Designing a small helical binder for LpqH

A phenylalanine lies exposed on the strands of LpqH, a mycobacterial lipoprotein, with polar side chains around it and glycine-rich loops nearby. Our binder, two helices joined by a loop, is modelled against this surface.

The target sequence: MRFRPSALAVAAAAVVSGCGLTGSTPTEPSAQSGEVTVDGTTVETQSVECTRQEWTLLIDASAKPGRAEVFLELGGAQPIVRTVNIQNINDLNGVAGGDNGKAEATNDGSIYTISGTVVGSDPGNPGQSRTMPFEIKAPC

The starting binder: NSQLKIILKIIKFIQRIIQQFMQAQANGKLNTEETRKILRELMKKYRFLIRKYRKLQEQERQQQ

Nothing here is measured: the structures are computed, and every effect on binding is a prediction from how the modelled interface is judged. Each variant is built on the running best and compared with it, beginning with the starting binder. Edited positions belong to the binder, and the residues they touch belong to the target.

Q: Phe21, in the first helix, rests on target Thr83, Val95, Ala96 and Gly97, while the backbone of loop residue Asn31 hydrogen-bonds to Asn100. What do p.Phe21Gln and p.Asn31Trp do?

A: They are expected to hurt badly, and no reliable binding arrangement emerges. Glutamine may be too polar for the patch the ring covers, though the tryptophan could also contribute.

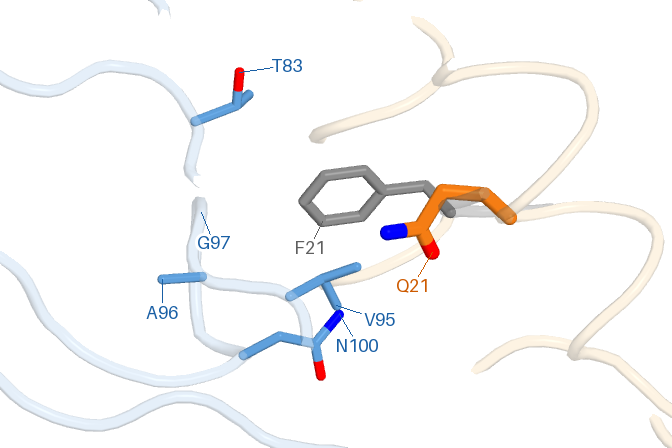
The edit p.Phe21Gln near target Thr83, Val95 and Gly97, with the old side chain gray, the new one orange and target residues blue. Only one of the repeated predictions is pictured each time, with dashes for its possible hydrogen bonds; the text goes by what most predictions agree on, which may be fewer bonds.

Q: In the second helix, Glu41 grazes target Arg82, and Lys45 lies against Phe71, hydrogen-bonds to Thr56 and pairs with Glu73. How do p.Glu41Lys and p.Lys45Arg fare?

A: A large loss is predicted, and the binder shifts. Lys41 forms a salt bridge with Asp99, but Arg45 leaves Thr56 and Glu73 and approaches Arg82, where like charges may repel.

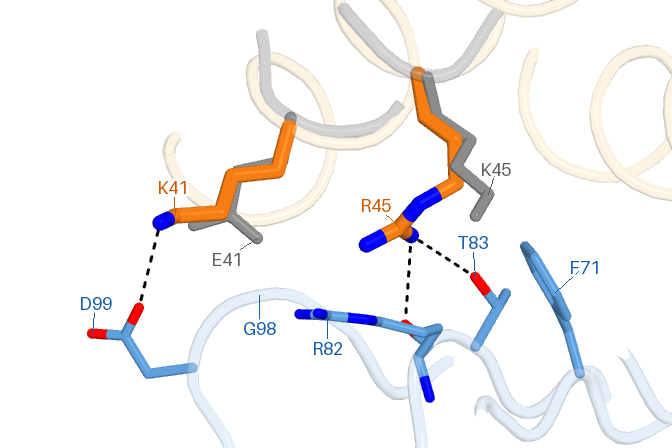
The edits p.Lys45Arg and p.Glu41Lys near target Phe71, Arg82 and Asp99, with the old binder laid onto the new pose.

Q: Ile6, early in the first helix, touches target Gln53, and Phe21 covers the patch around Val95. What follows from p.Ile6Ser with p.Phe21Leu?

A: This is expected to hurt a great deal. Ser6 only skims the surface, and Leu21 keeps Val95 alone, suggesting that leucine cannot cover what the ring does.

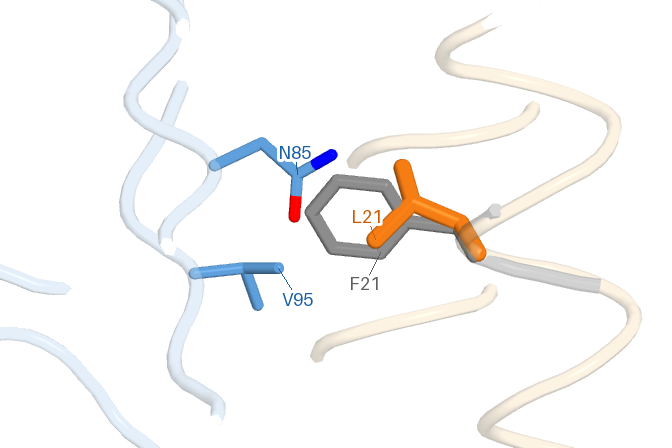
The edit p.Phe21Leu near target Asn85 and Val95, with the old binder laid onto the new pose.

Q: Glu34, in the second helix, sits against the similarly charged target Asp99, and Glu41 brushes Arg82. What about p.Glu34Leu and p.Glu41Leu?

A: Little change is expected, so neither is kept. Leu34 withdraws from Asp99 and Leu41 leans on Arg82. Any relief from repulsion may be offset by small packing losses elsewhere.

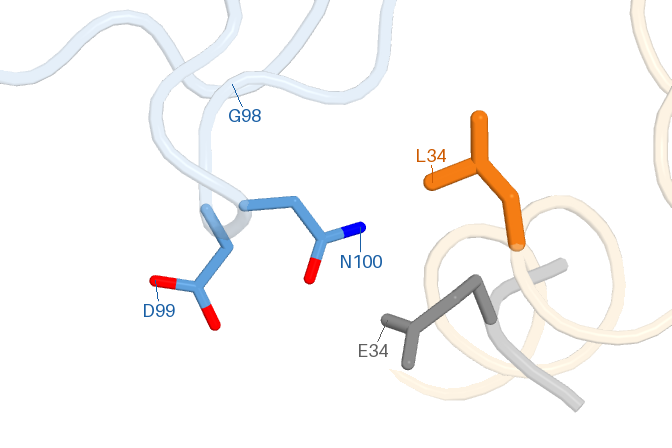
The edit p.Glu34Leu beside target Asp99 and Asn100.

Q: Arg16, in the first helix, pairs with target Glu69 near Arg67; loop residue Leu30 nestles against Val95, Asn100 and Val119; Glu34 meets Asp99. Where do p.Arg16Pro, p.Leu30Ala and p.Glu34Gln lead?

A: They are expected to hurt severely, leaving no trustworthy pose. Proline can break a helix and alanine removes nonpolar bulk, so there is more than one plausible cause.

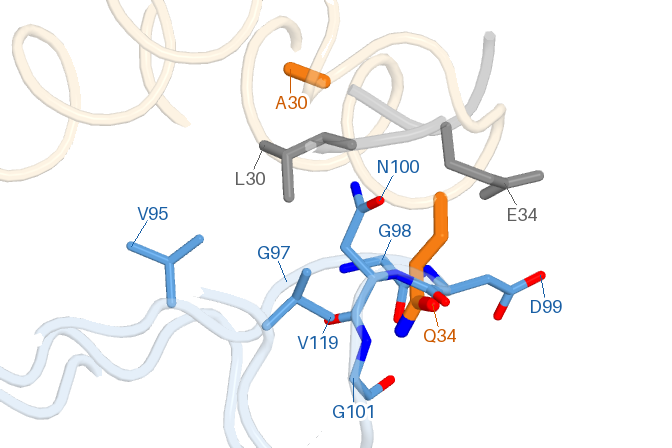
The edits p.Glu34Gln and p.Leu30Ala near target Val95, Asp99 and Val119, with the variant laid onto the earlier pose.

Q: On the second helix, Ile38 contacts target Thr83 and Gly97, and Leu42 contacts Phe71 and Thr83. What comes of p.Ile38Thr and p.Leu42Phe?

A: Predicted binding falls sharply. Thr38 makes only glancing contact, while Phe42 adds Arg82 and binder Lys45 loses Thr56. The larger ring may disturb its neighbours' fit.

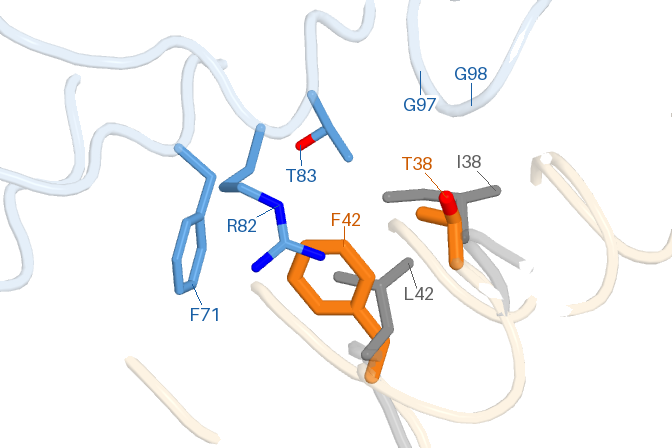
The edits p.Ile38Thr and p.Leu42Phe near target Phe71, Arg82 and Thr83.

Q: Arg16 pairs with target Glu69, and Lys45 reaches Thr56, Phe71 and Glu73. What happens with p.Arg16Glu and p.Lys45Arg?

A: The pair is expected to hurt greatly, and the pose moves. Arg45 retains only Phe71, and Glu16 faces Glu69, probably turning attraction into repulsion.

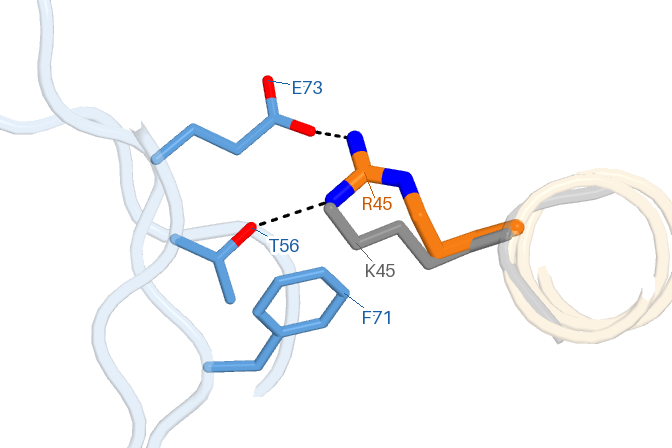
The edit p.Lys45Arg near target Thr56, Phe71 and Glu73.

Q: Ile17, in the first helix, lies on target Phe71 and Thr83, and Thr35, in the second, hydrogen-bonds to Asn100. How do p.Ile17Asn and p.Thr35Gly compare?

A: They are expected to hurt. Asn17 hydrogen-bonds to Thr83, but binder positions 31 and 35 both lose their bonds to Asn100. Glycine may loosen the start of the helix.

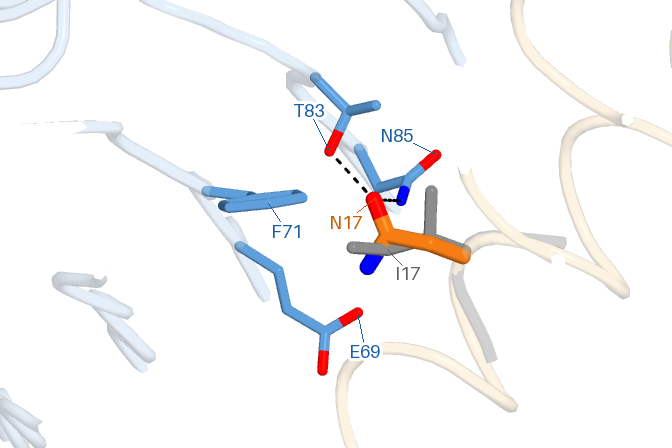
The edit p.Ile17Asn near target Phe71 and Thr83.

Q: Ile17 meets target Phe71 and Thr83, while loop residue Lys29 touches Gly120, Ser121 and Ser129 and bonds to the Pro126 backbone. What of p.Ile17Thr with p.Lys29Val?

A: The variant is expected to help and becomes the running best. Thr17 stays on Thr83, and Val29 gives up the hydrogen bond but adds Val119. Compact, branched side chains may fit these spots more comfortably.

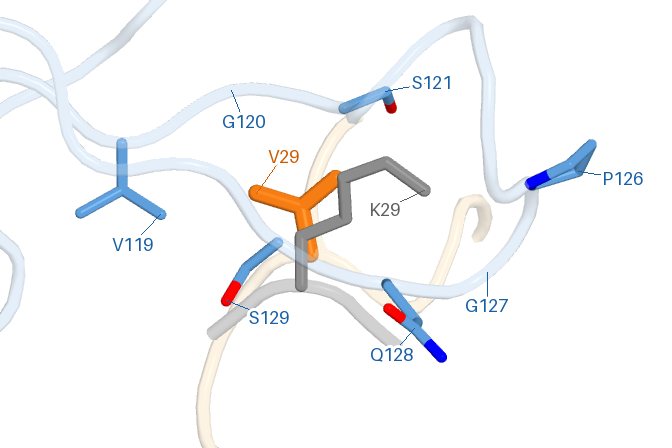
The edit p.Lys29Val near target Val119, Gly120, Ser121 and Ser129.

Q: Ala24, in the first helix, hardly reaches target Val95, and Glu34 still faces Asp99. What do p.Ala24Phe and p.Glu34Ser bring?

A: Both are carried forward, since together they are expected to help. Phe24 spreads across Asn93, Gly94, Val95, Gly120 and Ser121, where the glycines likely leave room for a ring. Ser34 replaces a like-charge encounter with a hydrogen bond to the Asp99 backbone.

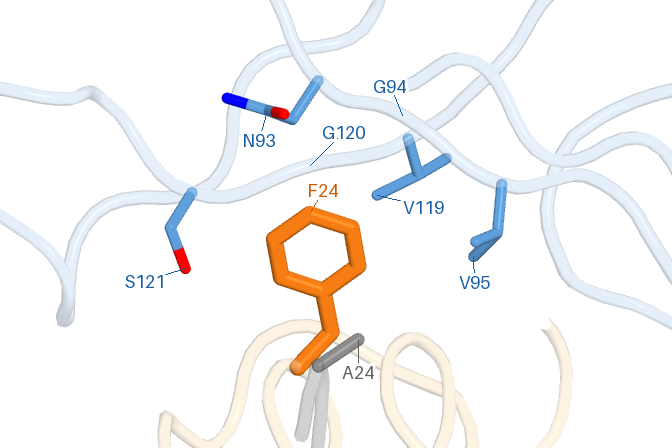
The edit p.Ala24Phe near target Gly94, Val95, Gly120 and Ser121.

Q: Ile10, in the first helix, packs against target Thr51, Gln53 and Leu58, and Phe21 now touches Thr83 and Val95. What results from p.Ile10Leu and p.Phe21Ile?

A: A steep drop is predicted. Leu10 loses Thr51 and Ile21 loses Thr83, again suggesting that hydrophobicity alone cannot replace the ring's reach.

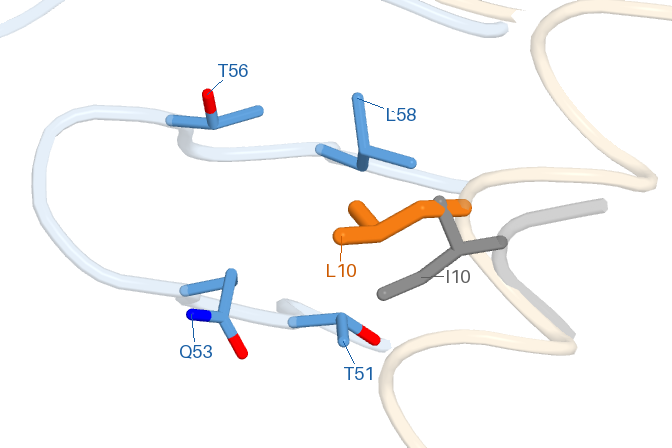
The edit p.Ile10Leu near target Thr51, Gln53 and Leu58.

Q: Arg16 now pairs with both target Asp60 and Glu69, and Leu30 sits on Val95, Asn100 and Val119. How do p.Arg16Lys and p.Leu30Ala turn out?

A: Expect them to hurt. Lys16 keeps Glu69 but not Asp60, and Ala30 leaves both valines. Arginine's broad charged tip may be better at spanning two acids.

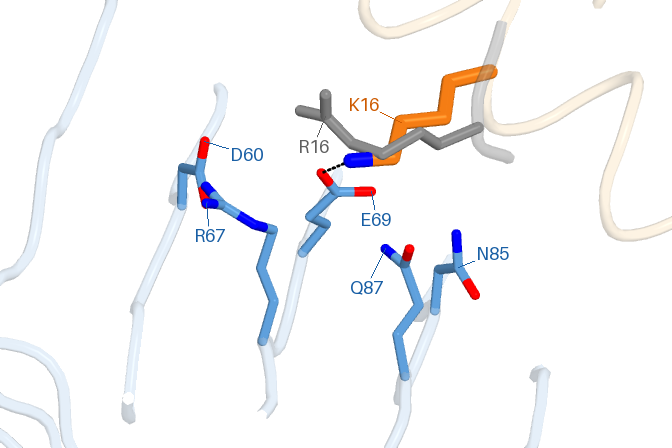
The edit p.Arg16Lys near target Asp60, Arg67 and Glu69.

Q: Ile10 touches target Thr51, Gln53 and Leu58; Gln20, further along that helix, touches Asn85 and Val95; Val29 touches Ser129. What about p.Ile10Met, p.Gln20Leu and p.Val29Ser?

A: Predicted binding holds about level, and the running best stands. Met10 adds Thr56, Leu20 trades Val95 for Gln87, and Ser29 makes only faint contact. Gains and losses may cancel.

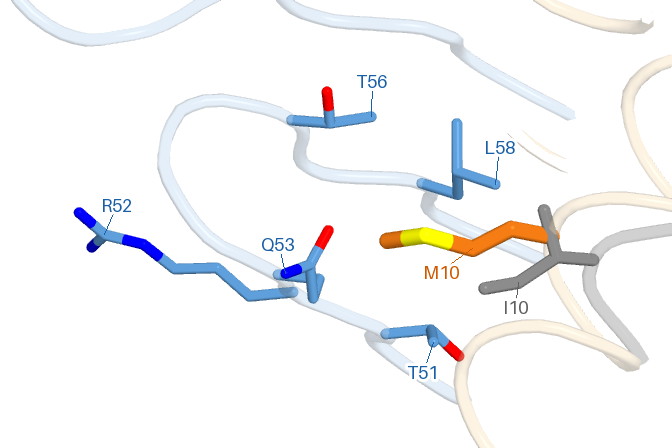
The edit p.Ile10Met near target Thr51, Gln53, Thr56 and Leu58.

Q: Phe13, in the first helix, covers target Leu58, Glu69, Val70 and Phe71; Arg16 bridges Asp60 and Glu69; Leu42 meets Phe71. What follows p.Phe13Trp, p.Arg16Lys and p.Leu42Ala?

A: These are expected to hurt heavily. Trp13 moves toward Ile59 and Asp60, Lys16 drops Asp60, and Ala42 has no lasting contact. Target Phe71 loses two nonpolar partners, a likely cost.

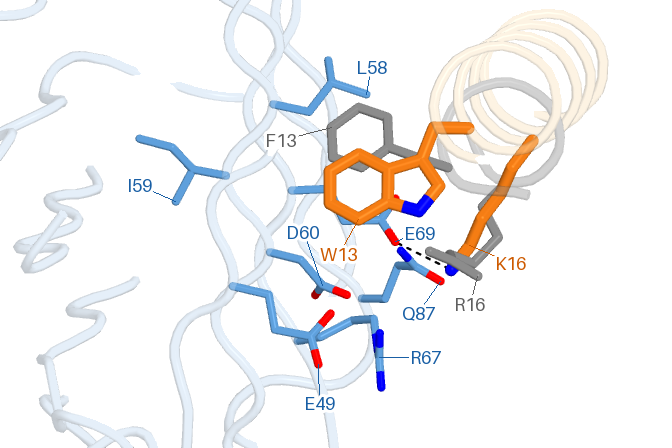
The edits p.Phe13Trp and p.Arg16Lys near target Leu58, Asp60 and Glu69.

Q: Thr17 rests on target Thr83, Val29 on Ser129, and Leu30 on Val95, Asn100 and Val119. What is the effect of p.Thr17Ile, p.Val29Leu and p.Leu30Ile?

A: The set is expected to hurt. All three keep their partners and Leu29 adds Ser121, so their own contacts do not explain it, though binder Phe13 slips off Phe71.

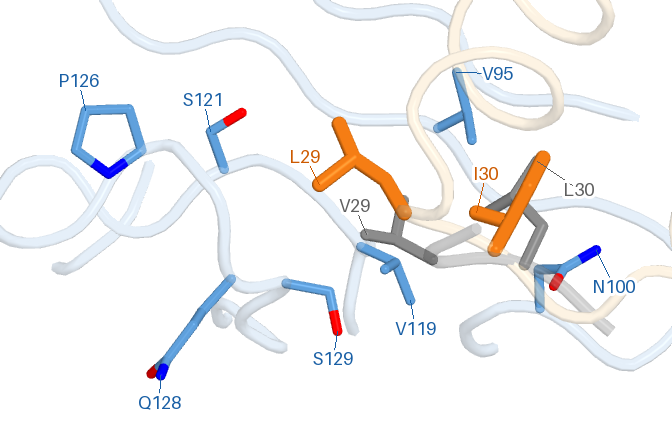
The edits p.Val29Leu and p.Leu30Ile near target Val95, Val119, Ser121 and Ser129.

Q: Asn31 touches target Asp99, both Asn31 and Thr35 bond to Asn100, and Leu49, in the second helix, grazes Gln53. How do p.Asn31Lys, p.Thr35Ala and p.Leu49Ala fare?

A: They should make little difference to predicted binding and are set aside. Ala35 loses its bond and Ala49 its contact, but Lys31 keeps the backbone link to Asn100 and adds a bond to the Asp99 backbone, perhaps compensating.

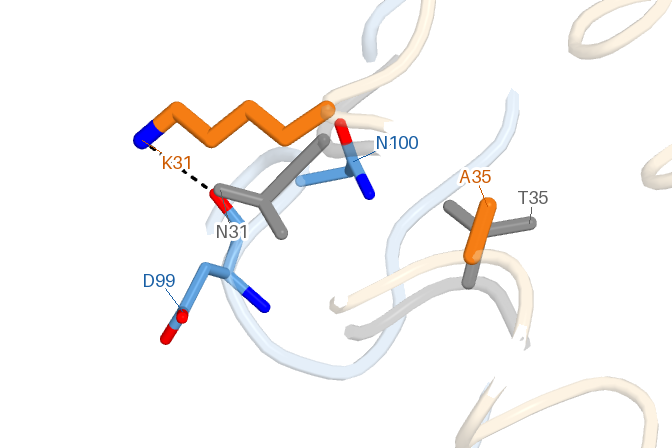
The edits p.Asn31Lys and p.Thr35Ala beside target Asp99 and Asn100.

Q: Lys9, in the first helix, pairs with target Glu49; Ile10 contacts Thr51, Gln53 and Leu58; Ile38 contacts Gly97. What do p.Lys9Arg, p.Ile10Met and p.Ile38Thr do?

A: The trio is expected to help, giving a new running best. Arg9 packs against Glu49 as well as pairing with it, Met10 extends to Thr56, and Thr38 touches only lightly. Longer reach may be the benefit, but no edit earns sole credit. Thr38 evidently can be tolerated, which points to Phe42 in the earlier loss.

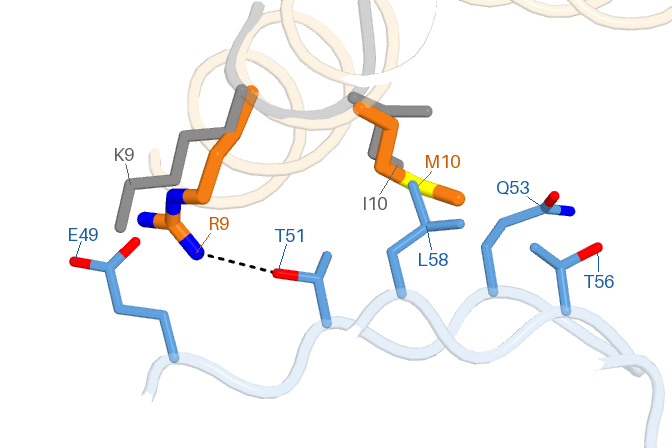
The edits p.Ile10Met and p.Lys9Arg near target Glu49, Thr51, Thr56 and Leu58.

Q: Thr35 bonds to target Asn100, and Leu42 lies on Phe71 and Thr83. What comes of p.Thr35Lys with p.Leu42Ile?

A: They are expected to hurt substantially. Lys35 loses the bond, and both Ile42 and binder Phe13 lose Phe71. Since Ala35 passed in a neutral variant, uncovering Phe71 seems the likelier cause.

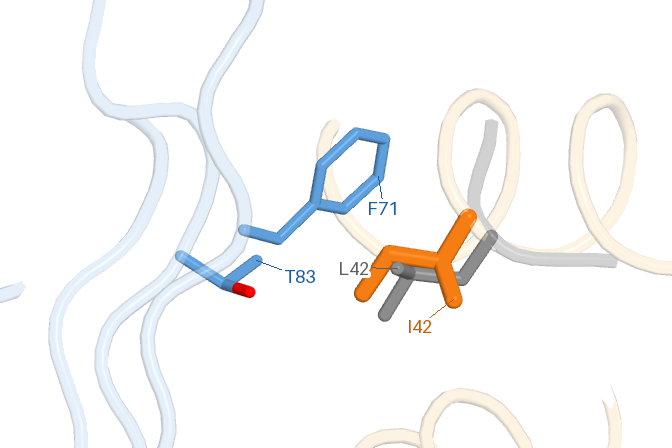
The edit p.Leu42Ile near target Phe71 and Thr83.

Q: Ile6 now skims target Thr51, Asn31 bonds to Asn100, and Lys45 meets Thr56 and Phe71. What about p.Ile6Lys, p.Asn31Lys and p.Lys45Arg?

A: No real change is expected, and none is kept. Lys6 bonds to Gln53 and the Arg52 backbone, Lys31 adds Asp99, and Arg45 pairs with Glu73. Exposed polar contacts may gain little over contact with water. Arg45 is tolerated here, so its earlier losses may owe more to the accompanying edits.

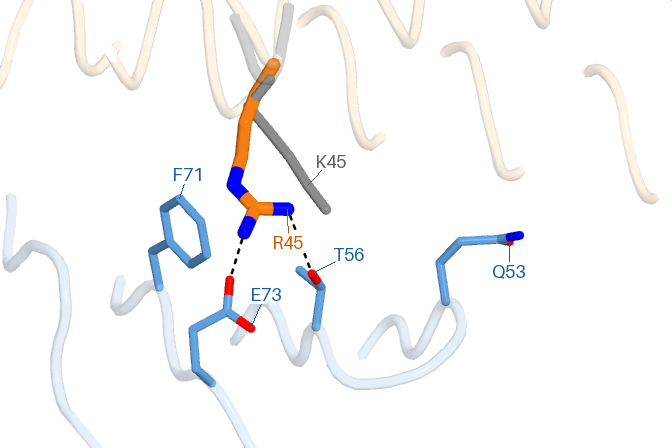
The edit p.Lys45Arg near target Thr56, Phe71 and Glu73.

The overall best carries p.Lys9Arg, p.Ile10Met, p.Ile17Thr, p.Ala24Phe, p.Lys29Val, p.Glu34Ser and p.Ile38Thr. It is predicted to bind far better than the start, with a confidently modelled interface.

Its sequence: NSQLKIILRMIKFIQRTIQQFMQFQANGVLNTESTRKTLRELMKKYRFLIRKYRKLQEQERQQQ

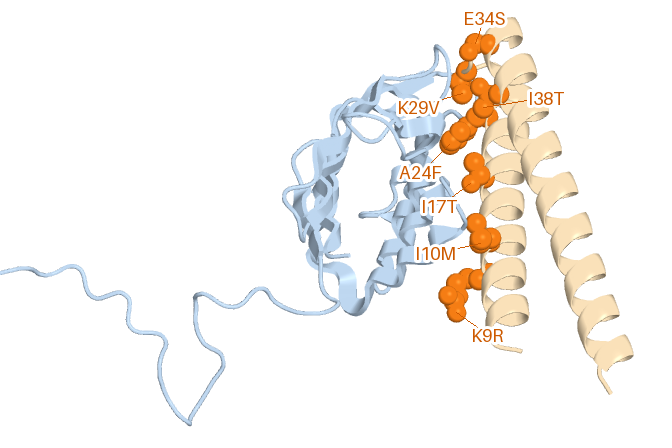
The final complex, with the target pale blue, the binder pale orange and side chains that differ from the start as orange spheres.

What does LpqH want? Since the edits come in groups, these preferences are inferences. The predictions favor a nonpolar core: binder Phe13 and Leu42 on target Phe71, binder Phe21 and Leu30 around target Val95, and binder Phe24 over target Gly94 and Gly120. Around that core, they favor arginine at binder positions 9 and 16, facing target Glu49, Asp60 and Glu69, a flexible methionine at 10, and compact side chains at 17, 29 and 34. Binder positions 6, 31 and 45 appear more forgiving.

The predictions argue against giving up the ring at 21, reshaping leucine at 30 or 42, or putting an acid or proline at 16. Extra polar contacts at the rim appear to count for less than keeping the core covered.